# Reading a ferredoxin minibinder, one substitution at a time

The target is a ferredoxin from Bacillota.

Target sequence: MKTIVIDFLYLDLNTCERCLGTDQVLENVIADIAPALINKDFTITLRKTKIDSVERAFQYHFVSSPTILVNGIDILGEVKENLCESCGDICGTETLCRVFEYEGNYYNEPPYGLLKEGILKAINGSMNKEKKSTYQVPGNINNFLHKLPKS

Starting minibinder: NNPYYISEEEYRKLYDAIEKYSGIPPVMVYDEDNPGLSAYTLFLKQISKRDPEIKEKYEKIKYDYLNGKLSKEEVIKKLKELAEYFIKKVNQ

Predicted structure:
Amino acid sequence: MKTIVIDFLYLDLNTCERCLGTDQVLENVIADIAPALINKDFTITLRKTKIDSVERAFQYHFVSSPTILVNGIDILGEVKENLCESCGDICGTETLCRVFEYEGNYYNEPPYGLLKEGILKAINGSMNKEKKSTYQVPGNINNFLHKLPKS
Amino acid sequence: NNPYYISEEEYRKLYDAIEKYSGIPPVMVYDEDNPGLSAYTLFLKQISKRDPEIKEKYEKIKYDYLNGKLSKEEVIKKLKELAEYFIKKVNQ
């Protein structure tokens, strides 16, 4: 039995359009590919984690919202970002969100094909986990988390 | 009374019903912040691939939410009811 753990790390799923869109596309991809994988003796688990504190950001080495890990490997490639008004509006900060390149275009949410290809590549061992020497919580994330309302 | 909650018993019942219905175990989902919403949504999406009646009802609930007829709390309650309906349907 081969285990696939997919981690979805995010700042907000209430008002952040990019995170909400990613959540939906990710679930659709997983639901579509899962039957074939399960028939090949995989088990699949989706874990959704809100990064709501600096401690949690540090724990996950969180760089940018959203992040998708497959068995600990970030499948969405090099982190590129732009200003994310929907996340920034939550705390009144200049918050950055991840952008995605696919087939020569840029998207604020990972396209279906990018997620599907990334998950399948990670499962097949086509991606290697990069060794990182140091981690610091990014400044825009740190500012967001320090100003996050206590609900 | 928390609409975002799902008990281990409820989760297991739905998991077992889907496995009985489809012949394969479903994808599991865990969400510390919205355990009920995430569980019902992903399980019902998986059921919807095989059950046109469940698909129609699920899409109606989703449509009503997007058009402002239902709050997020009301959506979760309706998704829970649909999951319970599916369990009864499978177990007859």

All structures and binding outcomes described here are computed by a structure prediction model, not measured.

## 1. What does Val29Phe do on the binder's first strand?

Prediction: Val29Phe is predicted to diminish binding sharply, so the starting design remains the current lead.

The binder's Val29 rests against target Leu46, a pairing of aliphatic side chains. With phenylalanine, the model cannot place the binder reliably. The ring is hydrophobic too, but it may be too bulky for a space that suits the compact, strand-favoring valine.

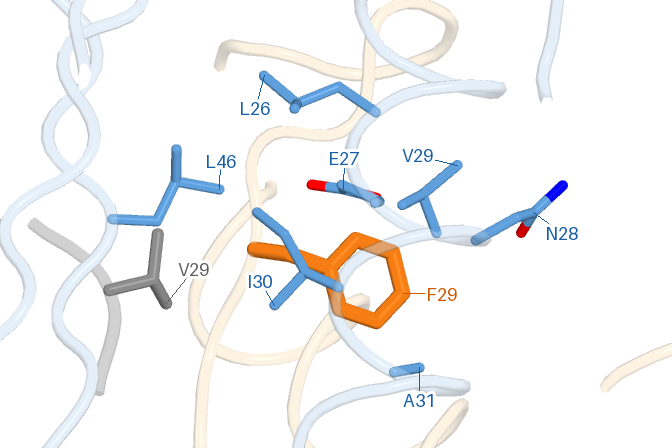
Val29Phe overlaid on the lead's pose, with the old side chain in gray, the new one in orange, and target residues including Glu27, Ile30 and Leu46 in blue. Here and below, any dashes link polar atoms that lie close in one sampled model; a bond that most other predictions lack is treated as absent in the text.

## 2. How does Ile24Gly affect the loop before that strand?

Prediction: With Ile24Gly, predicted binding is greatly reduced.

In the current lead, Ile24 makes a nonpolar contact with Pro35 in a target helix. The glycine variant has no dependable docking arrangement. Removing the side chain and loosening the backbone could both contribute.

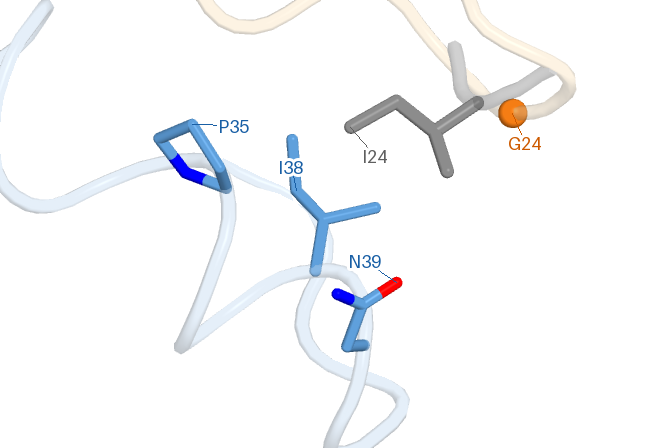
Ile24Gly overlaid on the lead's pose beside target Pro35, Ile38 and Asn39.

## 3. What about Ile24Met at the same position?

Prediction: Ile24Met is also predicted to diminish binding by a wide margin.

Methionine could in principle cover target Pro35, yet the modelled complex becomes uncertain. Together with the glycine result, this suggests that the contact depends on isoleucine's branched shape as well as its hydrophobicity.

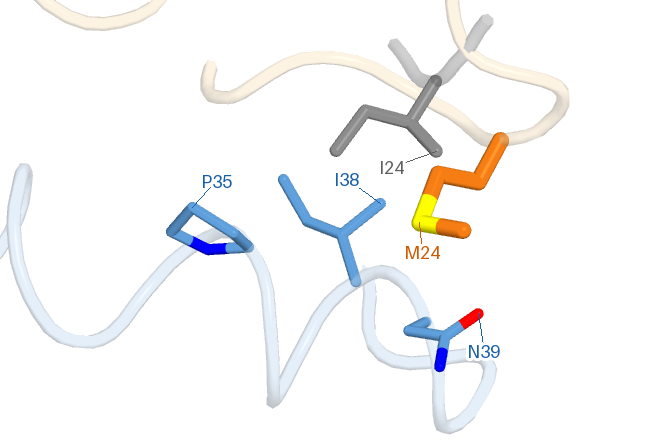
Ile24Met with target Pro35, Ile38 and Asn39.

## 4. What happens next door with Pro25Tyr?

Prediction: Pro25Tyr leaves predicted binding much reduced.

The binder's Pro25 lies against target Ile38, and no well-defined binding position emerges once it is replaced. Proline offers a small nonpolar surface while restricting the loop's backbone. The larger tyrosine probably reproduces neither feature.

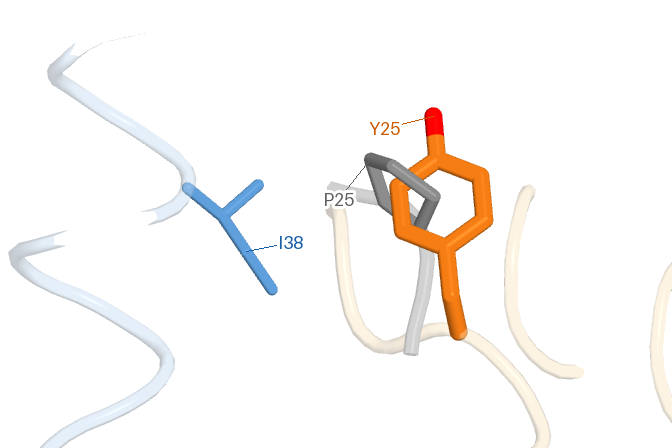
Pro25Tyr overlaid on the lead's pose next to target Ile38.

## 5. How does Asp33Trp fare in the loop after the strand?

Prediction: Asp33Trp is expected to diminish binding severely.

The binder's Asp33 touches target Lys50 but also sits near the like-charged target Asp52. Tryptophan would remove that repulsion, yet the variant cannot be docked with confidence. Its bulk, or the loss of a negative charge beside the lysine, may outweigh any relief.

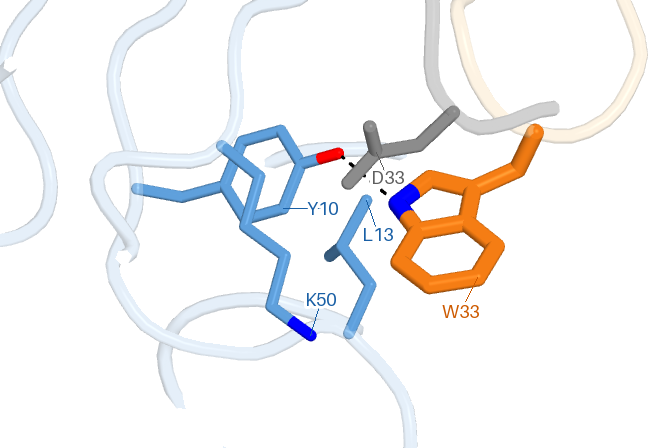
Asp33Trp with target Tyr10, Leu13 and Lys50.

## 6. What does Leu42Glu do in the binder's second helix?

Prediction: Predicted binding is strongly reduced by Leu42Glu.

The binder's Leu42 nestles against target Glu27 and Leu46. Glutamate would put a negative charge beside both an acid and a hydrophobic side chain. That mismatch is a plausible reason why the model no longer settles on a complex.

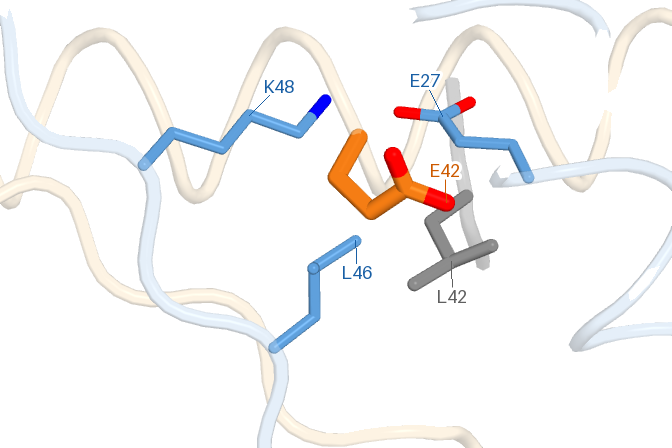
Leu42Glu with target Glu27, Leu46 and Lys48.

## 7. What follows from lengthening an acid with Asp31Glu?

Prediction: Asp31Glu is predicted to diminish binding markedly.

Either acid in this binder loop contacts target Lys48. Elsewhere, binder Lys45 loses its hydrogen bond to target Gln24, while binder Lys49 gains packing against target Asp32. These modest shifts do not readily explain so large a drop.

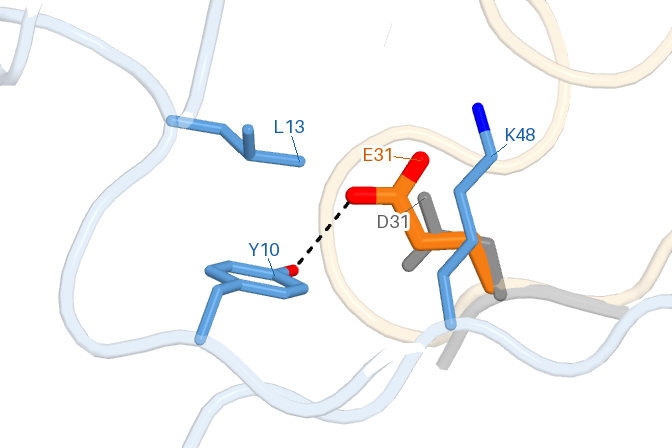
Asp31Glu with target Tyr10, Leu13 and Lys48.

## 8. How does the second helix respond to Ser38Glu?

Prediction: With Ser38Glu, predicted binding is heavily reduced.

The binder's Ser38 sits against target Lys48 and hydrogen bonds to it. Glutamate can pair with lysine, but here the binder's placement becomes unreliable. The site may have room only for a short side chain.

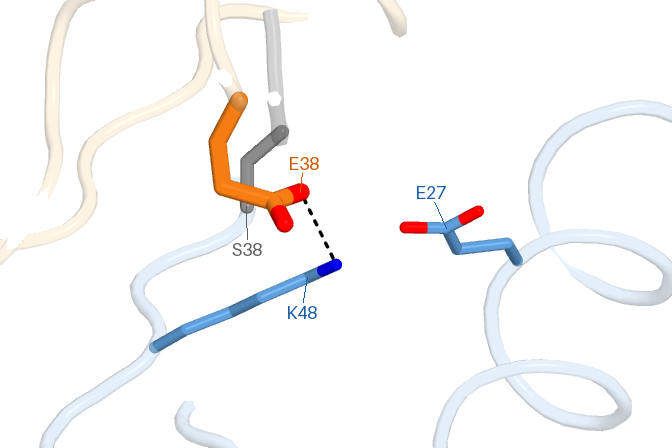
Ser38Glu with target Glu27 and Lys48.

## 9. What does the charge reversal Lys72Glu do?

Prediction: Lys72Glu is predicted to diminish binding greatly.

Lys72, in the binder's fourth helix, hydrogen bonds to Asn14 in a target loop. The variant yields no trustworthy complex. Glutamate cannot stand in for lysine as a hydrogen bond donor, which may matter, although the reversed charge could also be responsible.

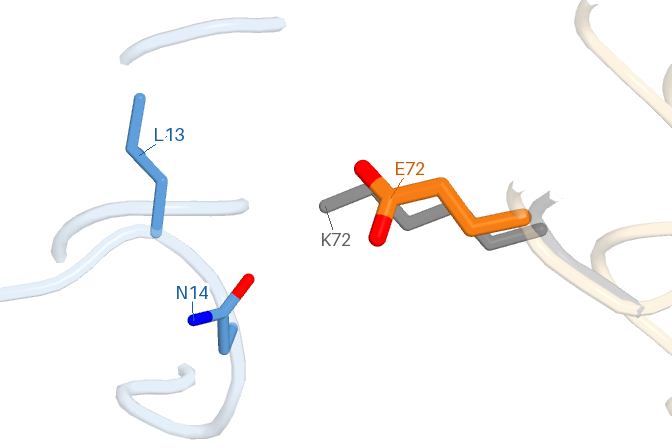
Lys72Glu overlaid on the lead's pose near target Leu13 and Asn14.

## 10. How does Tyr30Glu play out on the first strand?

Prediction: Tyr30Glu is predicted to boost binding, and this variant becomes the current lead.

The binder's Tyr30 touches target Thr45, while its backbone hydrogen bonds to the backbone of target Leu46 and Lys48. Glutamate keeps all of this and adds contact with target Arg47. Binder Met28 also gains contact with target Thr45, while binder Ser38 loses its packing against target Lys48.

An acid plausibly suits this positively charged stretch of target strand, although no salt bridge to Arg47 is modelled.

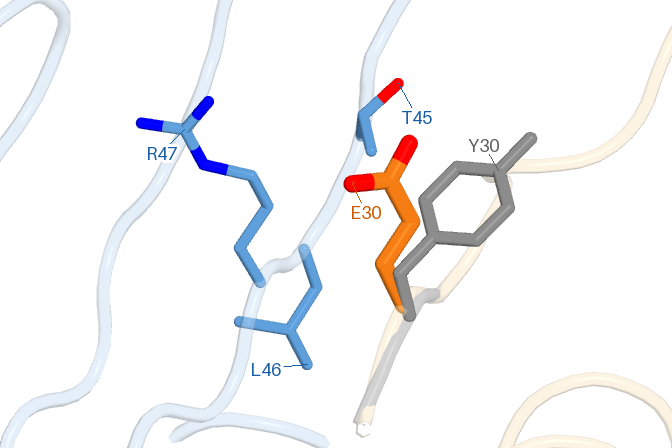
Tyr30Glu with target Thr45, Leu46 and Arg47.

## 11. What does Ile24Gly do with Glu30 in place?

Prediction: Against the new lead, Ile24Gly again leaves predicted binding far reduced.

The side chain that covers target Pro35 is gone, and the docking is once more uncertain. The gain on the binder's strand apparently cannot make up for the loss in its loop.

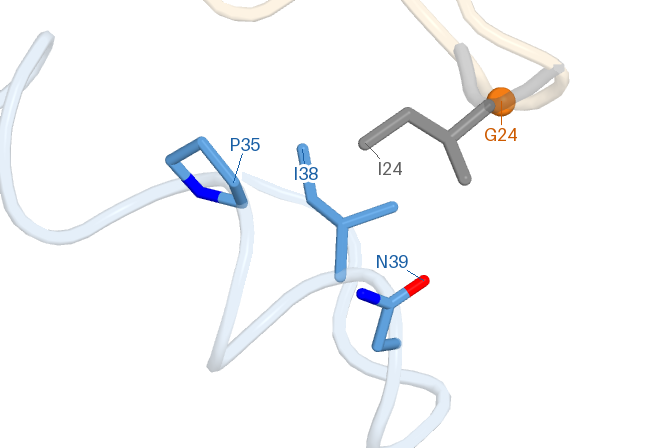
Ile24Gly overlaid on the current lead's pose beside target Pro35, Ile38 and Asn39.

## 12. What happens when Leu42Phe introduces a ring?

Prediction: Leu42Phe is expected to diminish binding steeply.

Phenylalanine keeps this binder position nonpolar, but the leucine's fit against target Glu27 and Leu46 gives way to a poorly defined complex. Hydrophobicity alone seems insufficient, perhaps because a broad, rigid ring crowds the site.

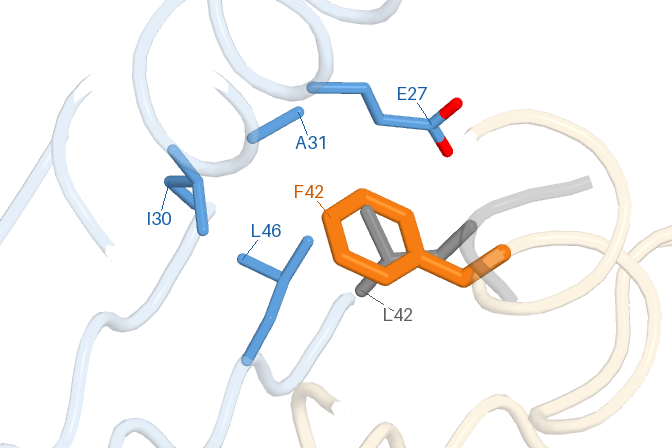
Leu42Phe with target Glu27, Ile30, Ala31 and Leu46.

## 13. How does Pro26Ile affect the approach to the strand?

Prediction: Predicted binding is sharply reduced with Pro26Ile.

The binder's Pro26 only grazes target Ile38, and isoleucine only brushes target Ile44. Farther away, binder Leu42 loses contact with target Leu46, and binder Asp33 is no longer close to target Asp52. These distant changes suggest that the proline shapes the loop and so helps position the rest of the interface.

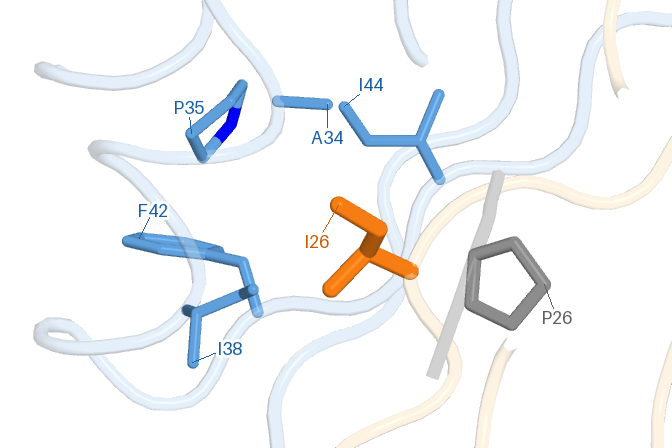
Pro26Ile with target Ala34, Pro35, Ile38, Phe42 and Ile44.

## 14. What does Thr41Arg do on the second helix?

Prediction: With Thr41Arg, predicted binding is improved. The current lead now carries both Tyr30Glu and Thr41Arg.

The binder's Thr41 scarcely reaches target Glu27. The longer arginine forms salt bridges with target Asp23 and Glu27 and lies along Gln24 and Glu27. Binder Ser38 also regains its packing against target Lys48, and binder Asp33 no longer sits near target Asp52.

Arginine does approach the positive charge of target Lys48, but its pairing with the acidic helix face appears to outweigh that cost.

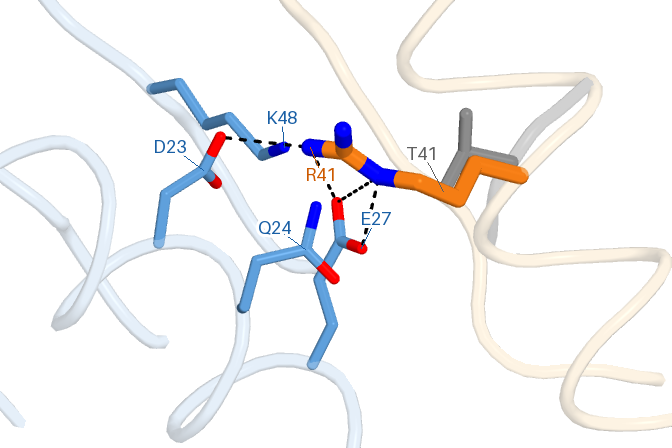
Thr41Arg with target Asp23, Gln24, Glu27 and Lys48.

## 15. What about Ser38Phe, a helical turn away?

Prediction: Ser38Phe is predicted to diminish binding drastically.

Phenylalanine cannot make serine's side-chain hydrogen bond to target Lys48, and the model finds no convincing placement for the variant. Since glutamate also fares badly here, the position probably calls for a side chain that is both small and polar.

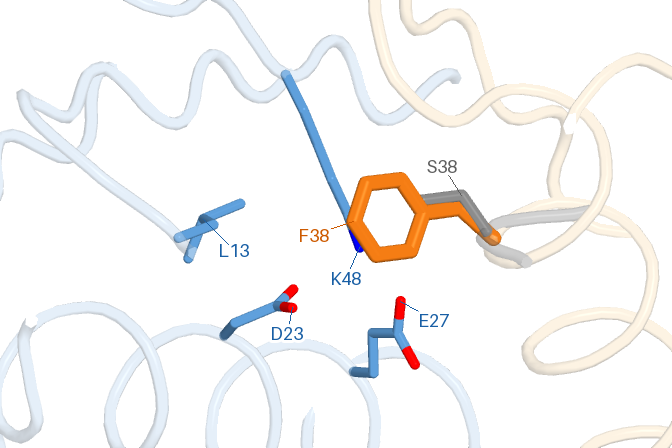
Ser38Phe with target Leu13, Asp23, Glu27 and Lys48.

## 16. How does Glu19Leu fare in the binder's first helix?

Prediction: Glu19Leu leaves predicted binding essentially unchanged and is not carried forward.

Neither glutamate nor leucine makes a lasting contact with the target. That likely explains why trading a charge for a hydrophobic group has so little effect.

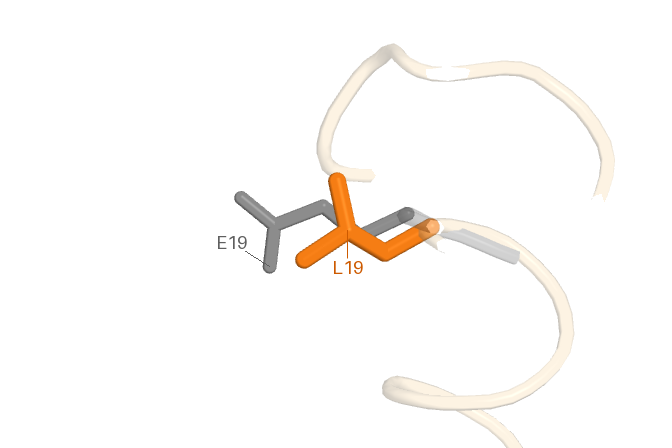
Glu19Leu, with no target residue near enough to be drawn.

## 17. What does Met28Lys do on the first strand?

Prediction: With Met28Lys, predicted binding is about the same, and the current lead keeps methionine.

Both binder residues touch target Thr45 and form backbone hydrogen bonds with target Ile44 and Leu46. The substitution is probably tolerated because those bonds belong to the main chain, and lysine's long hydrocarbon stem can pack much as methionine does.

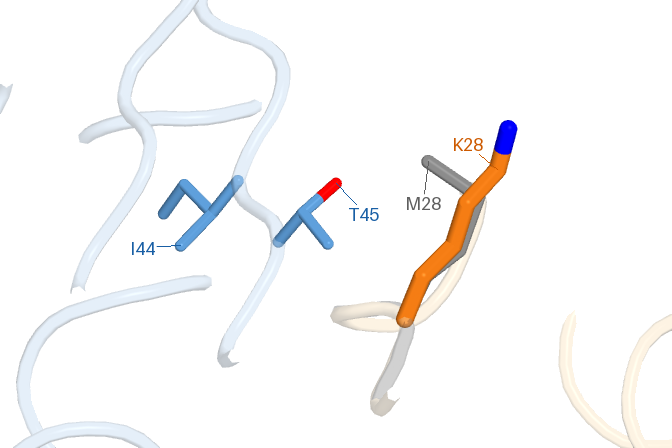
Met28Lys with target Ile44 and Thr45.

## 18. How does Leu42Met compare with the current lead?

Prediction: Leu42Met leaves predicted binding roughly unchanged, so leucine stays.

The binder's methionine keeps the contact with target Glu27 but trades target Leu46 for Ile30 and Ala31. Unlike glutamate or phenylalanine, it is both nonpolar and flexible, which may let it find a comparable fit.

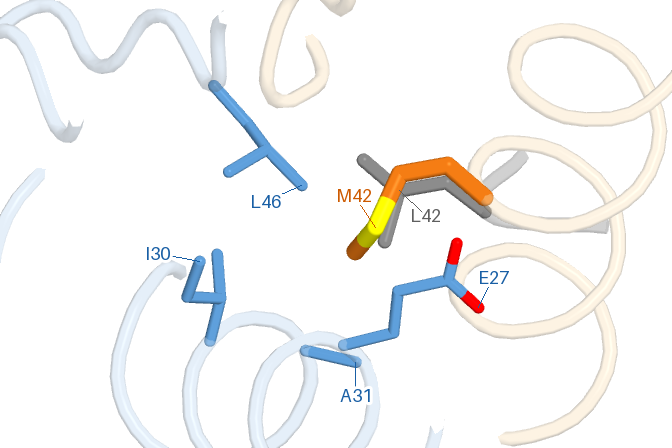
Leu42Met with target Glu27, Ile30, Ala31 and Leu46.

## What this target wants from a binder

The best design combines Tyr30Glu and Thr41Arg, and its predicted binding is greatly improved over the start, with a confidently modelled interface.

Final sequence: NNPYYISEEEYRKLYDAIEKYSGIPPVMVEDEDNPGLSAYRLFLKQISKRDPEIKEKYEKIKYDYLNGKLSKEEVIKKLKELAEYFIKKVNQ

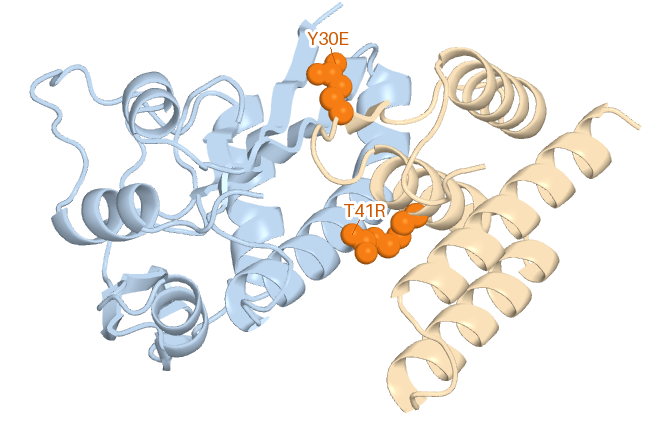
The whole final complex, with the target in pale blue, the binder in pale orange, and the Tyr30Glu and Thr41Arg side chains as orange spheres.

The predictions favor a binder strand that pairs, through the backbone of residues 28 and 30, with target Ile44, Leu46 and Lys48. Position 28 accepts methionine or lysine, position 29 prefers compact valine to phenylalanine, and position 30 does better with glutamate than tyrosine beside target Arg47.

In the preceding loop, they favor closely fitted nonpolar residues: binder Ile24 on target Pro35, and binder Pro25 on target Ile38. The binder's Pro26 may hold the loop's shape, while its untested Val27 covers target Ile30 and Ile44. After the strand, aspartates are preferred at binder positions 31 and 33, beside target Lys48 and Lys50, and binder Glu32 pairs with target Arg56.

Facing the target's acidic helix, the predictions favor long, positive side chains. Binder Arg41 reaches target Asp23 and Glu27, alongside salt bridges from binder Lys45 and Lys49 to target Glu27 and Asp32, respectively. The same binder helix does best with a small serine at 38 and leucine or methionine at 42.

The predictions argue against aromatic bulk at binder positions 25, 29, 33, 38 and 42, glutamate at 31, 38 and 42, and disturbing Ile24 or Pro26. They also disfavor glutamate at binder position 72, even though Lys72's hydrogen bond is not among the final design's contacts.